# Side-chain changes in a minibinder against an EF-hand domain-containing protein

The target was an EF-hand domain-containing protein from Brassicaceae.

Target sequence: MQELNEAAIAYYNNGSTDQQNLAWQFFLSMDGDGNGRVSFQEYTDFLCRTTGLAWVRREMFQELDRNRDGQLDFWEVLTLYYVARTRTIGCRTCLQPLIGLYFTCVTCFESQCVCDTFDLCVNCYMRRNYNHPHRVFLDSFVLLRSKRSHPPLVR

Starting minibinder sequence: QSRLSRMRRLERRLRRRLRRSRNRSLAARLLYRRISRFVRWMSRVVRRARRSGSSSLSSSLRSIILWAAFIYAFNYEDYERQVDRIIASQ

Co-folded model of the target and the binder:
Amino acid sequence: MQELNEAAIAYYNNGSTDQQNLAWQFFLSMDGDGNGRVSFQEYTDFLCRTTGLAWVRREMFQELDRNRDGQLDFWEVLTLYYVARTRTIGCRTCLQPLIGLYFTCVTCFESQCVCDTFDLCVNCYMRRNYNHPHRVFLDSFVLLRSKRSHPPLVR
Amino acid sequence: QSRLSRMRRLERRLRRRLRRSRNRSLAARLLYRRISRFVRWMSRVVRRARRSGSSSLSSSLRSIILWAAFIYAFNYEDYERQVDRIIASQ
């Protein structure tokens, strides 16, 4: 979560004024009493309002709350904003959102005709907890480097 | 469920535009891939939820459903706006 927070701050600082304003609007929509902090209740209310679901769990809030003061400031909320903007896929086996490092099937990723990929969280990859015919996987960072250095192989 | 249907329609609109035009920005193709991967993840979540039946959902699956719903709510209007812009261009 620390590295994601650092990335979120960098993403904000390098963004245009319009992008920075959108991040502030996101924060203000959560900060119901306007005190510059987001309590767990405000976080819960926001998610219920946004999703229509009352299934909010404390674990993500606790991971965002880096200083453990029971509230989130703007910079901690930026992590949630960044994740929501950039992390829109899940593990093919357990369906958990793929927020950090994950593995992806190289054959599927390099297919020019396939709109879907086969992606696994680290845990499912380590335990071989998947059913897939292809065996060659790379983590997301290594795969992106290979695209910049080596064009994808054509099948 | 209705959220998945809206995303599928958006995906189809963009796919049709890409097939009709030989000139696509890299941005349009990347947007299509991003939307398509999200639609497929949502579909898998819905299918897993239906296999659990109507009696109860695990706490893990509930958390996954919540997160998918949040990602949808966060991004749908922006995706729709980007698709509309692409369709309006040549």

All structures and all shifts in binding were computed predictions, unconfirmed by measurement.

## Binder helix 2 and the hydrophobic face of helix 3

In the first trial, the combined change Arg37Lys, Trp41Tyr and Asn75Met greatly decreased the binder's predicted affinity. In the starting design, Arg37 formed a salt bridge with target Asp119 and a hydrogen bond with target Thr117. Binder Trp41 lay against target Thr88, Ile89, Gly90 and Pro97 and hydrogen-bonded to the Leu95 backbone, while binder Asn75 bonded to the backbone of target Ala84. The variant could not be placed reliably, so no single change could be blamed. The starting design remained the incumbent.

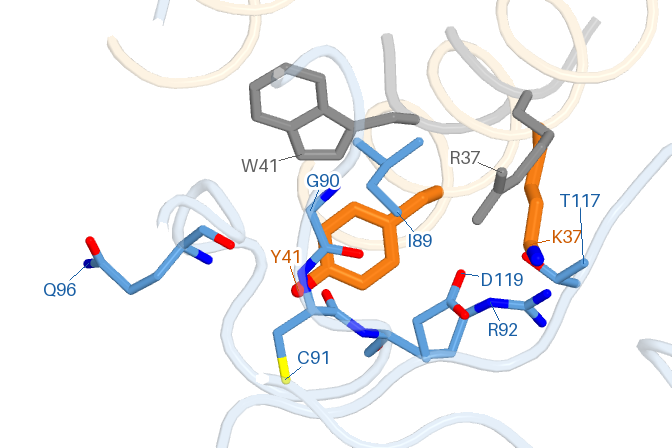
Trp41Tyr and Arg37Lys laid onto the starting pose near target Ile89, Gly90, Thr117 and Asp119, with old side chains gray, new ones orange and target residues blue. These views use one predicted model apiece and draw its polar contacts as dashes; the description keeps to bonds found in a majority of the models.

With Phe70Leu, in the second trial, predicted binding stayed about where it was. The phenylalanine had rested on a hydrophobic patch formed by target Phe26, Phe46, Leu47, Leu80 and Ala84, whereas leucine reached only Leu47 and Thr51. New contacts elsewhere, including one between binder Phe74 and target Phe46, may have compensated. The change was not kept.

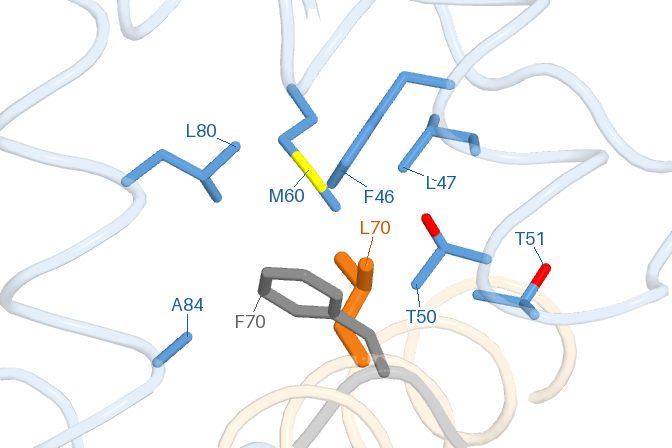
Phe70Leu among target Phe46, Leu47, Thr51, Leu80 and Ala84.

The third trial's binder, bearing Tyr32Asn, Arg37His and Ile71Gln, was predicted to hold the target far less well than the incumbent. The changes replaced side chains that had touched target Cys115, paired with Asp119 and covered Ala84 and Thr88, respectively. A short, mostly neutral histidine would probably lose the salt bridge, and glutamine is less suited to nonpolar packing, but no dependable complex emerged to test either idea.

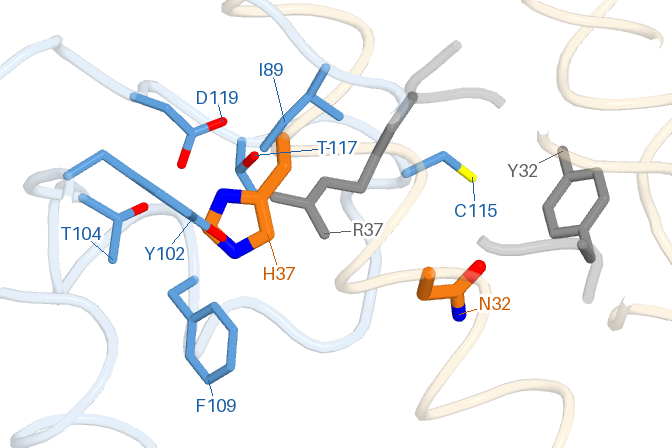
Arg37His and Tyr32Asn laid onto the incumbent's pose near target Cys115, Thr117 and Asp119.

Swapping in Arg48Ile alone, in the fourth trial, left a much weaker predicted binder. Arg48 had hydrogen-bonded to the backbone of target Thr93 and leaned on target Leu95. An isoleucine side chain cannot make that bond, although, without a credible pose for the variant, it was unclear whether this explained so large a loss.

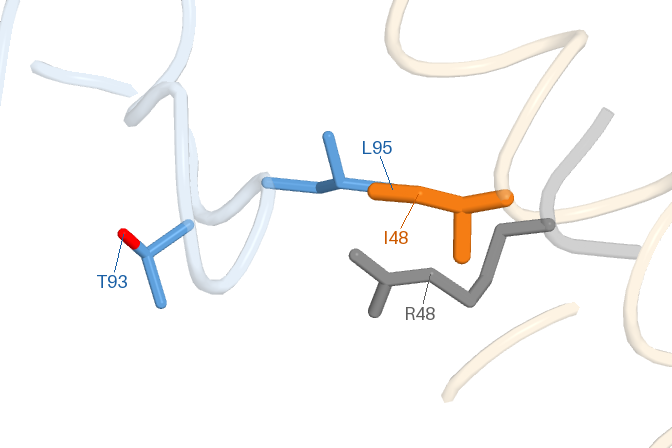
Arg48Ile laid onto the incumbent's pose beside target Thr93 and Leu95.

In the fifth trial, Arg34Met with Arg37Met sharply decreased the computed affinity. Binder Arg34 had only grazed target Arg85 and Thr88, so removing the charged partner of target Asp119 at position 37 seemed the likelier cause. The changes were not separated, however, and the variant's placement was uncertain. The starting design was still the incumbent.

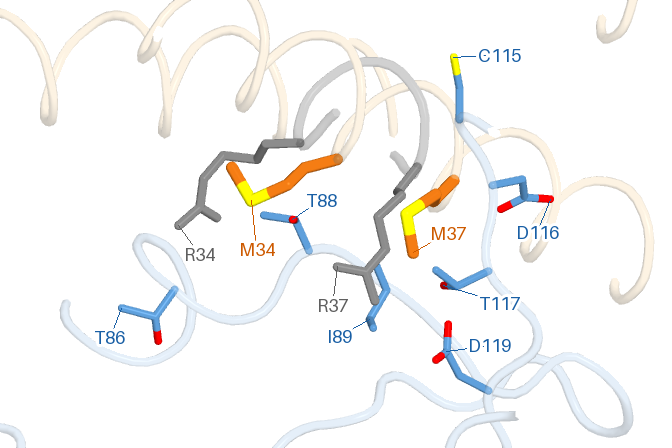
Arg37Met and Arg34Met laid onto the incumbent's pose near target Thr88, Ile89, Thr117 and Asp119.

## Binder helix 3 and its neighbours, from target Trp55 to Thr88

For Leu66Gln, the sixth trial, predicted binding improved, and the variant became the incumbent. Glutamine preserved the leucine's packing against target Thr51, Leu53 and Val56, added Leu47, and hydrogen-bonded to the backbone of Trp55. Loops often leave backbone groups available, and this one apparently suited a side chain that could pack along its length and bond at its tip.

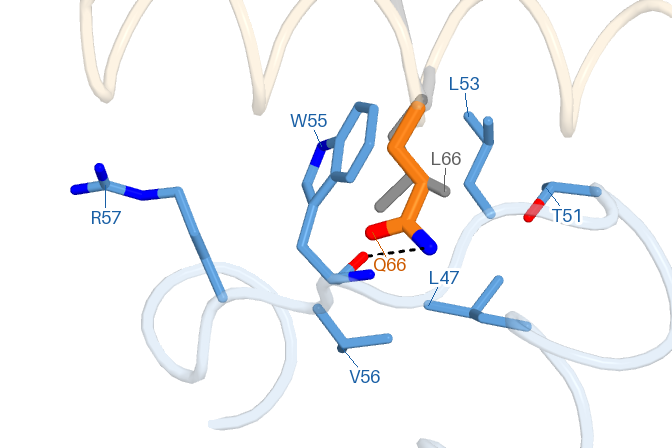
Leu66Gln against target Leu47, Thr51, Leu53, Trp55 and Val56.

The binder bearing Ser59Pro, Trp67Tyr and Ala69Asn, in the seventh trial, was predicted to bind better than the incumbent, and all three changes were carried forward. Tyr67 gave up the tryptophan's contacts with target Met60 and Leu80, but kept Val83 and Pro97, reached Ile99 and hydrogen-bonded to the Arg87 backbone. Binder Pro59 lost the serine's bonds to target Arg57, and binder Asn69 only brushed the surface. The tyrosine's new bond was a plausible source of the gain, though it was not isolated.

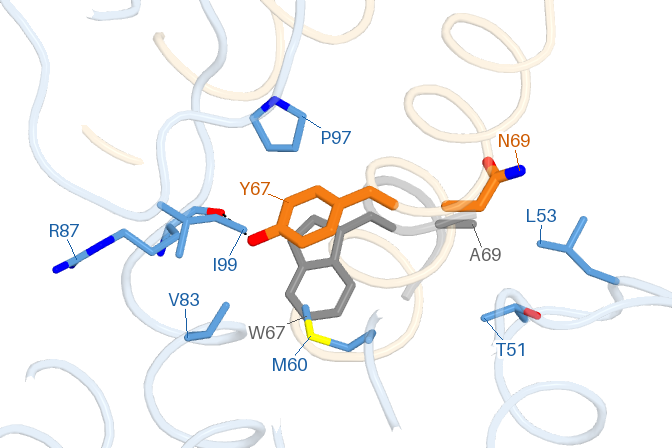
Trp67Tyr and Ala69Asn with target Thr51, Leu53, Val83, Arg87, Pro97 and Ile99.

Introducing Arg33Ser, Phe38Lys and Ala73Phe in the eighth trial gave a weaker predicted binder. Position 33 made little contact before or after, Lys38 still met target Thr88, and Phe73 added target Phe46. Elsewhere, however, binder Arg37 lost its salt bridge to target Asp119, and binder Tyr67 and Ile71 lost some packing. These indirect losses may have outweighed the added aromatic contact.

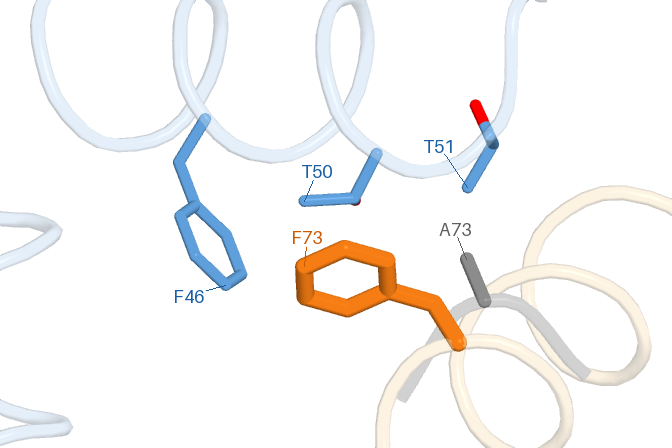
Ala73Phe beside target Phe46, Thr50 and Thr51.

In the ninth trial, Arg44His, Phe70Met and Phe74Tyr did not appreciably alter the modelled affinity, and the incumbent stood. Histidine gave up a salt bridge with target Asp116 but also removed a positive charge from beside target Arg92, effects that may have cancelled. Met70 retained target Leu47 and Leu80, and Tyr74 lay on target Phe26 and Phe46, suggesting that the hydrophobic patch accepted several side-chain shapes.

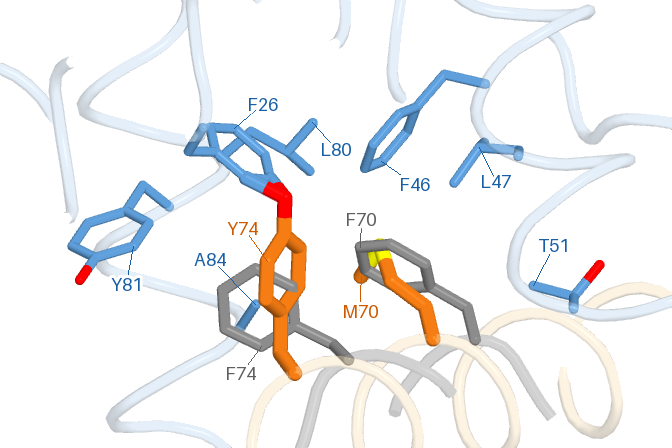
Phe70Met and Phe74Tyr among target Phe26, Phe46, Leu47, Leu80 and Tyr81.

When it came to Gln66Leu, Ile71Tyr and Ala73Ser, in the tenth trial, predicted binding worsened. Tyr71 kept the isoleucine's partners, target Ala84 and Thr88, and Ser73 gained a bond to the backbone of target Thr50. Yet Leu66 could not bond to target Trp55, and binder Tyr67 exchanged its bond to the target's Arg87 backbone for one to Tyr43. The decline agreed with the earlier preference for glutamine at position 66, although the other changes could have contributed.

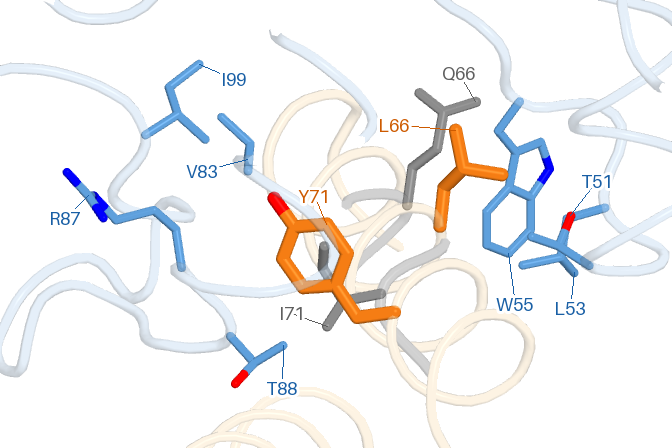
Gln66Leu and Ile71Tyr near target Leu53, Trp55, Arg87 and Thr88.

## The surfaces around target Arg85, Phe109 and Thr51

The eleventh trial's binder, carrying Arg17Ala and Asp78Glu, was predicted to hold the target better than the incumbent and replaced it. The contacts did not explain this result. Position 17 had no persistent partner in either form, Glu78 lost the aspartate's salt bridge with target Arg85, and binder Tyr32 lost contact with target Cys115.

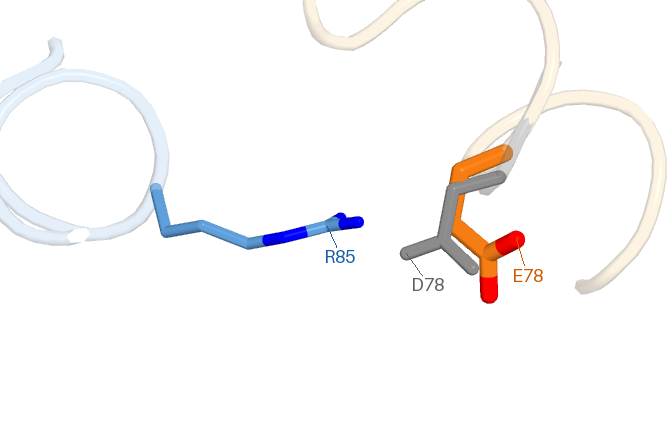
Asp78Glu and target Arg85.

Swapping in Arg33Trp and Asn75Glu in the twelfth trial left the binder weaker by prediction. Arg33 and Asn75 had hydrogen-bonded to the backbones of target Phe109 and Ala84, respectively. Tryptophan instead settled on target Val114 and Cys115, while glutamate formed a salt bridge with target Arg85, which now also lay near the like-charged binder Arg34. The new interactions seemingly did not repay the lost backbone bonds.

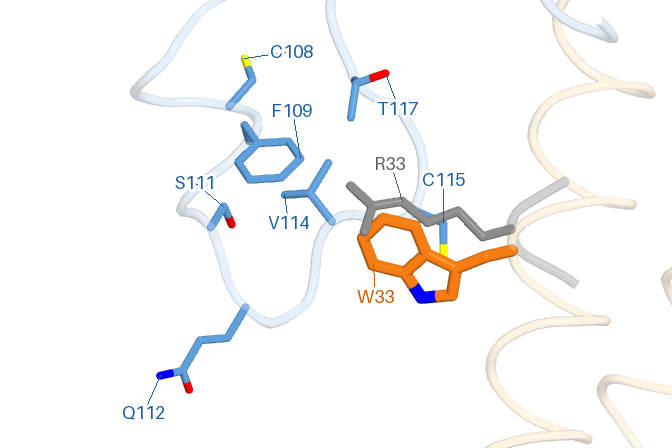
Arg33Trp near target Phe109, Val114 and Cys115.

In the thirteenth trial, Phe70Leu, Ala73Tyr and Phe74Val together increased the predicted affinity, giving a new incumbent. Leu70 contacted target Phe26, Phe46, Leu47, Leu80 and Ala84, and Val74 kept all the partners of the larger phenylalanine. Binder Tyr73 spread across target Phe26, Phe46 and Thr50. Phe70Leu alone had been neutral, and a ring at position 73 had appeared in a poorer variant, so the benefit may have depended on smaller neighbours making room for the ring.

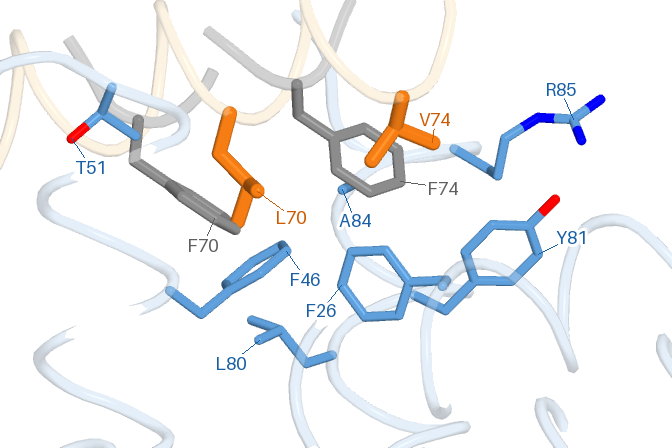
Phe70Leu and Phe74Val against target Phe26, Phe46, Leu80, Tyr81 and Ala84.

With Gln66Leu, Asn69Ala and Tyr73Ala, the fourteenth trial, computed binding got worse. In the incumbent, Gln66 bonded to the backbone of target Trp55, and Asn69 had come to bond to that of target Thr51. Their replacements preserved packing but neither bond, and Ala73 scarcely reached target Thr50, giving up the tyrosine's aromatic contacts. Either kind of loss could have been responsible.

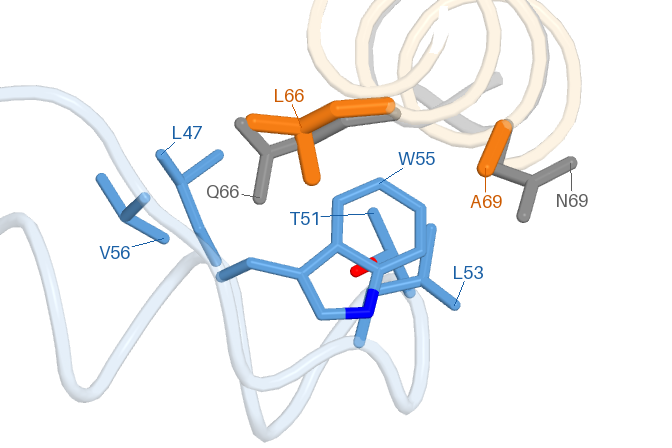
Gln66Leu and Asn69Ala beside target Leu47, Thr51, Leu53, Trp55 and Val56.

The binder bearing only Gln66Leu and Asn69Ala, in the fifteenth trial, was also expected to bind less well than the incumbent. Both backbone bonds again disappeared, as did the contacts of binder Ser60 with target Gln96 and binder Ser63 with target Trp55. Removing Tyr73 was therefore not necessary for a decline, which supported a role for the amide side chains without establishing a separate one for Asn69.

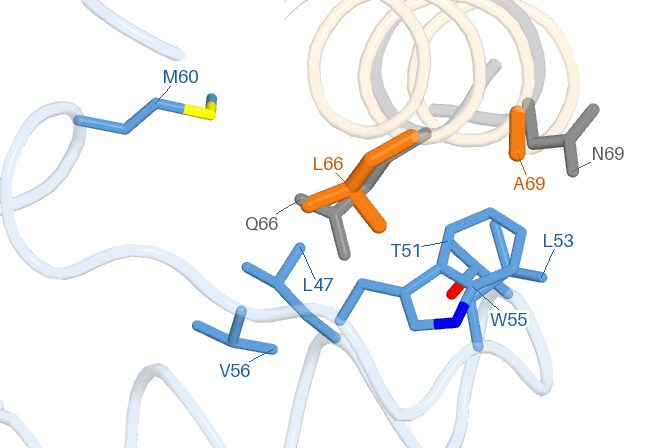
Gln66Leu and Asn69Ala with target Thr51, Leu53, Trp55 and Met60.

## The target's Leu95 loop and C-terminal tail

Introducing Arg3Glu, Phe38Arg and Arg44Glu in the sixteenth trial produced a far weaker predicted binder. Glu3 lost the arginine's bond to the backbone of target Thr50, whereas Arg38 gained one to that of target Thr88. Glu44 might have paired with target Arg92, but instead lay on Leu95, leaving binder Arg40 to bridge to target Asp116. Binder Arg15, Leu18 and Arg19 also lost their hold on Val154 and Arg155 in the target's tail, so the damage appeared widely distributed.

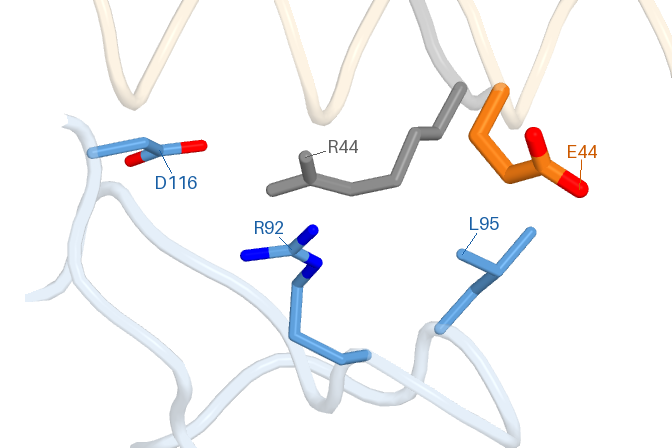
Arg44Glu among target Arg92, Leu95 and Asp116.

In the seventeenth trial, Ile64Val with Asn75Tyr greatly decreased the modelled affinity. Valine retained target Leu95 and Gln96. Tyrosine still rested on target Arg85 but lost the asparagine's hydrogen bonds to that residue and to the Ala84 backbone, and binder helix 1 again lost contacts with the tail. Position 75 was the more obvious suspect, although a cost from shortening Ile64 could not be excluded.

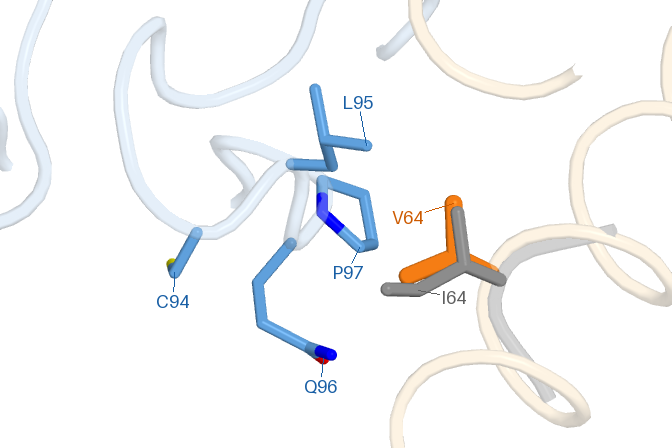
Ile64Val beside target Cys94, Leu95, Gln96 and Pro97.

For Arg33Met, Arg48Thr and Ile64Leu, the eighteenth trial, predicted binding stayed roughly level, and the incumbent was retained. The arginines' bonds to the backbones of target Phe109 and Thr93 were lost, along with some tail contacts. Met33 moved to target Cys115, Thr48 kept target Leu95, Leu64 added target Pro97, and binder Arg40 gained a salt bridge with target Asp116. These contacts may have compensated; in this setting, at least, Arg48 was replaceable despite the severe result with isoleucine.

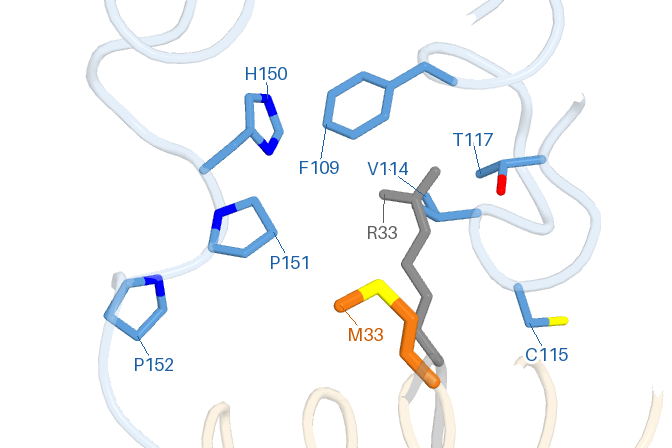
Arg33Met near target Phe109, Cys115, Pro151 and Pro152.

## The interface as a whole

The best design was that of the thirteenth trial, which was predicted to bind far better than the start and had a confidently modelled interface. It carried Arg17Ala, Ser59Pro, Leu66Gln, Trp67Tyr, Ala69Asn, Phe70Leu, Ala73Tyr, Phe74Val and Asp78Glu.

Final sequence: QSRLSRMRRLERRLRRALRRSRNRSLAARLLYRRISRFVRWMSRVVRRARRSGSSSLSPSLRSIIQYANLIYYVNYEEYERQVDRIIASQ

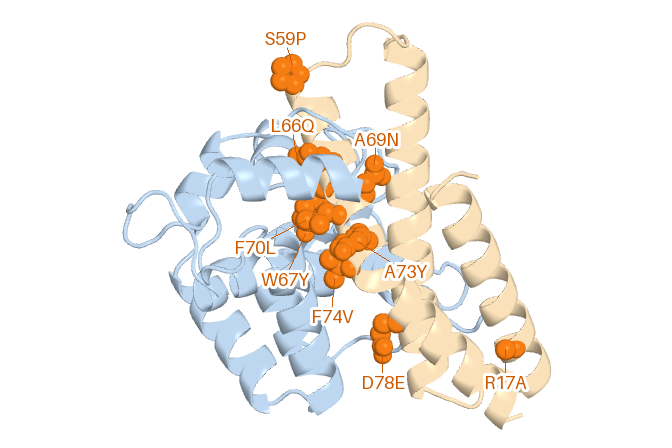
The final complex, with the target pale blue, the binder pale orange and side chains differing from the start as orange spheres.

On binder helix 3, the predictions favored hydrophobic packing bordered by hydrogen bonds to the target's backbone. Leu70, Tyr73 and Val74 together covered the patch around target Phe26 and Phe46, while binder Gln66, Tyr67, Asn69 and Asn75 supplied the bonds. Only the benefit of Gln66 was shown in isolation. On helix 2, the predictions favored keeping a long cation, Arg37, opposite target Asp119, and a broad ring, Trp41, against target Ile89 and Pro97, though both inferences came from combined changes.

The predictions disfavored leucine at binder position 66 and isoleucine at 48, as well as every combination that replaced Arg37 or Asn75 and the one that placed glutamates at 3 and 44. Positions 70 and 74 were more forgiving, accepting several largely nonpolar side chains.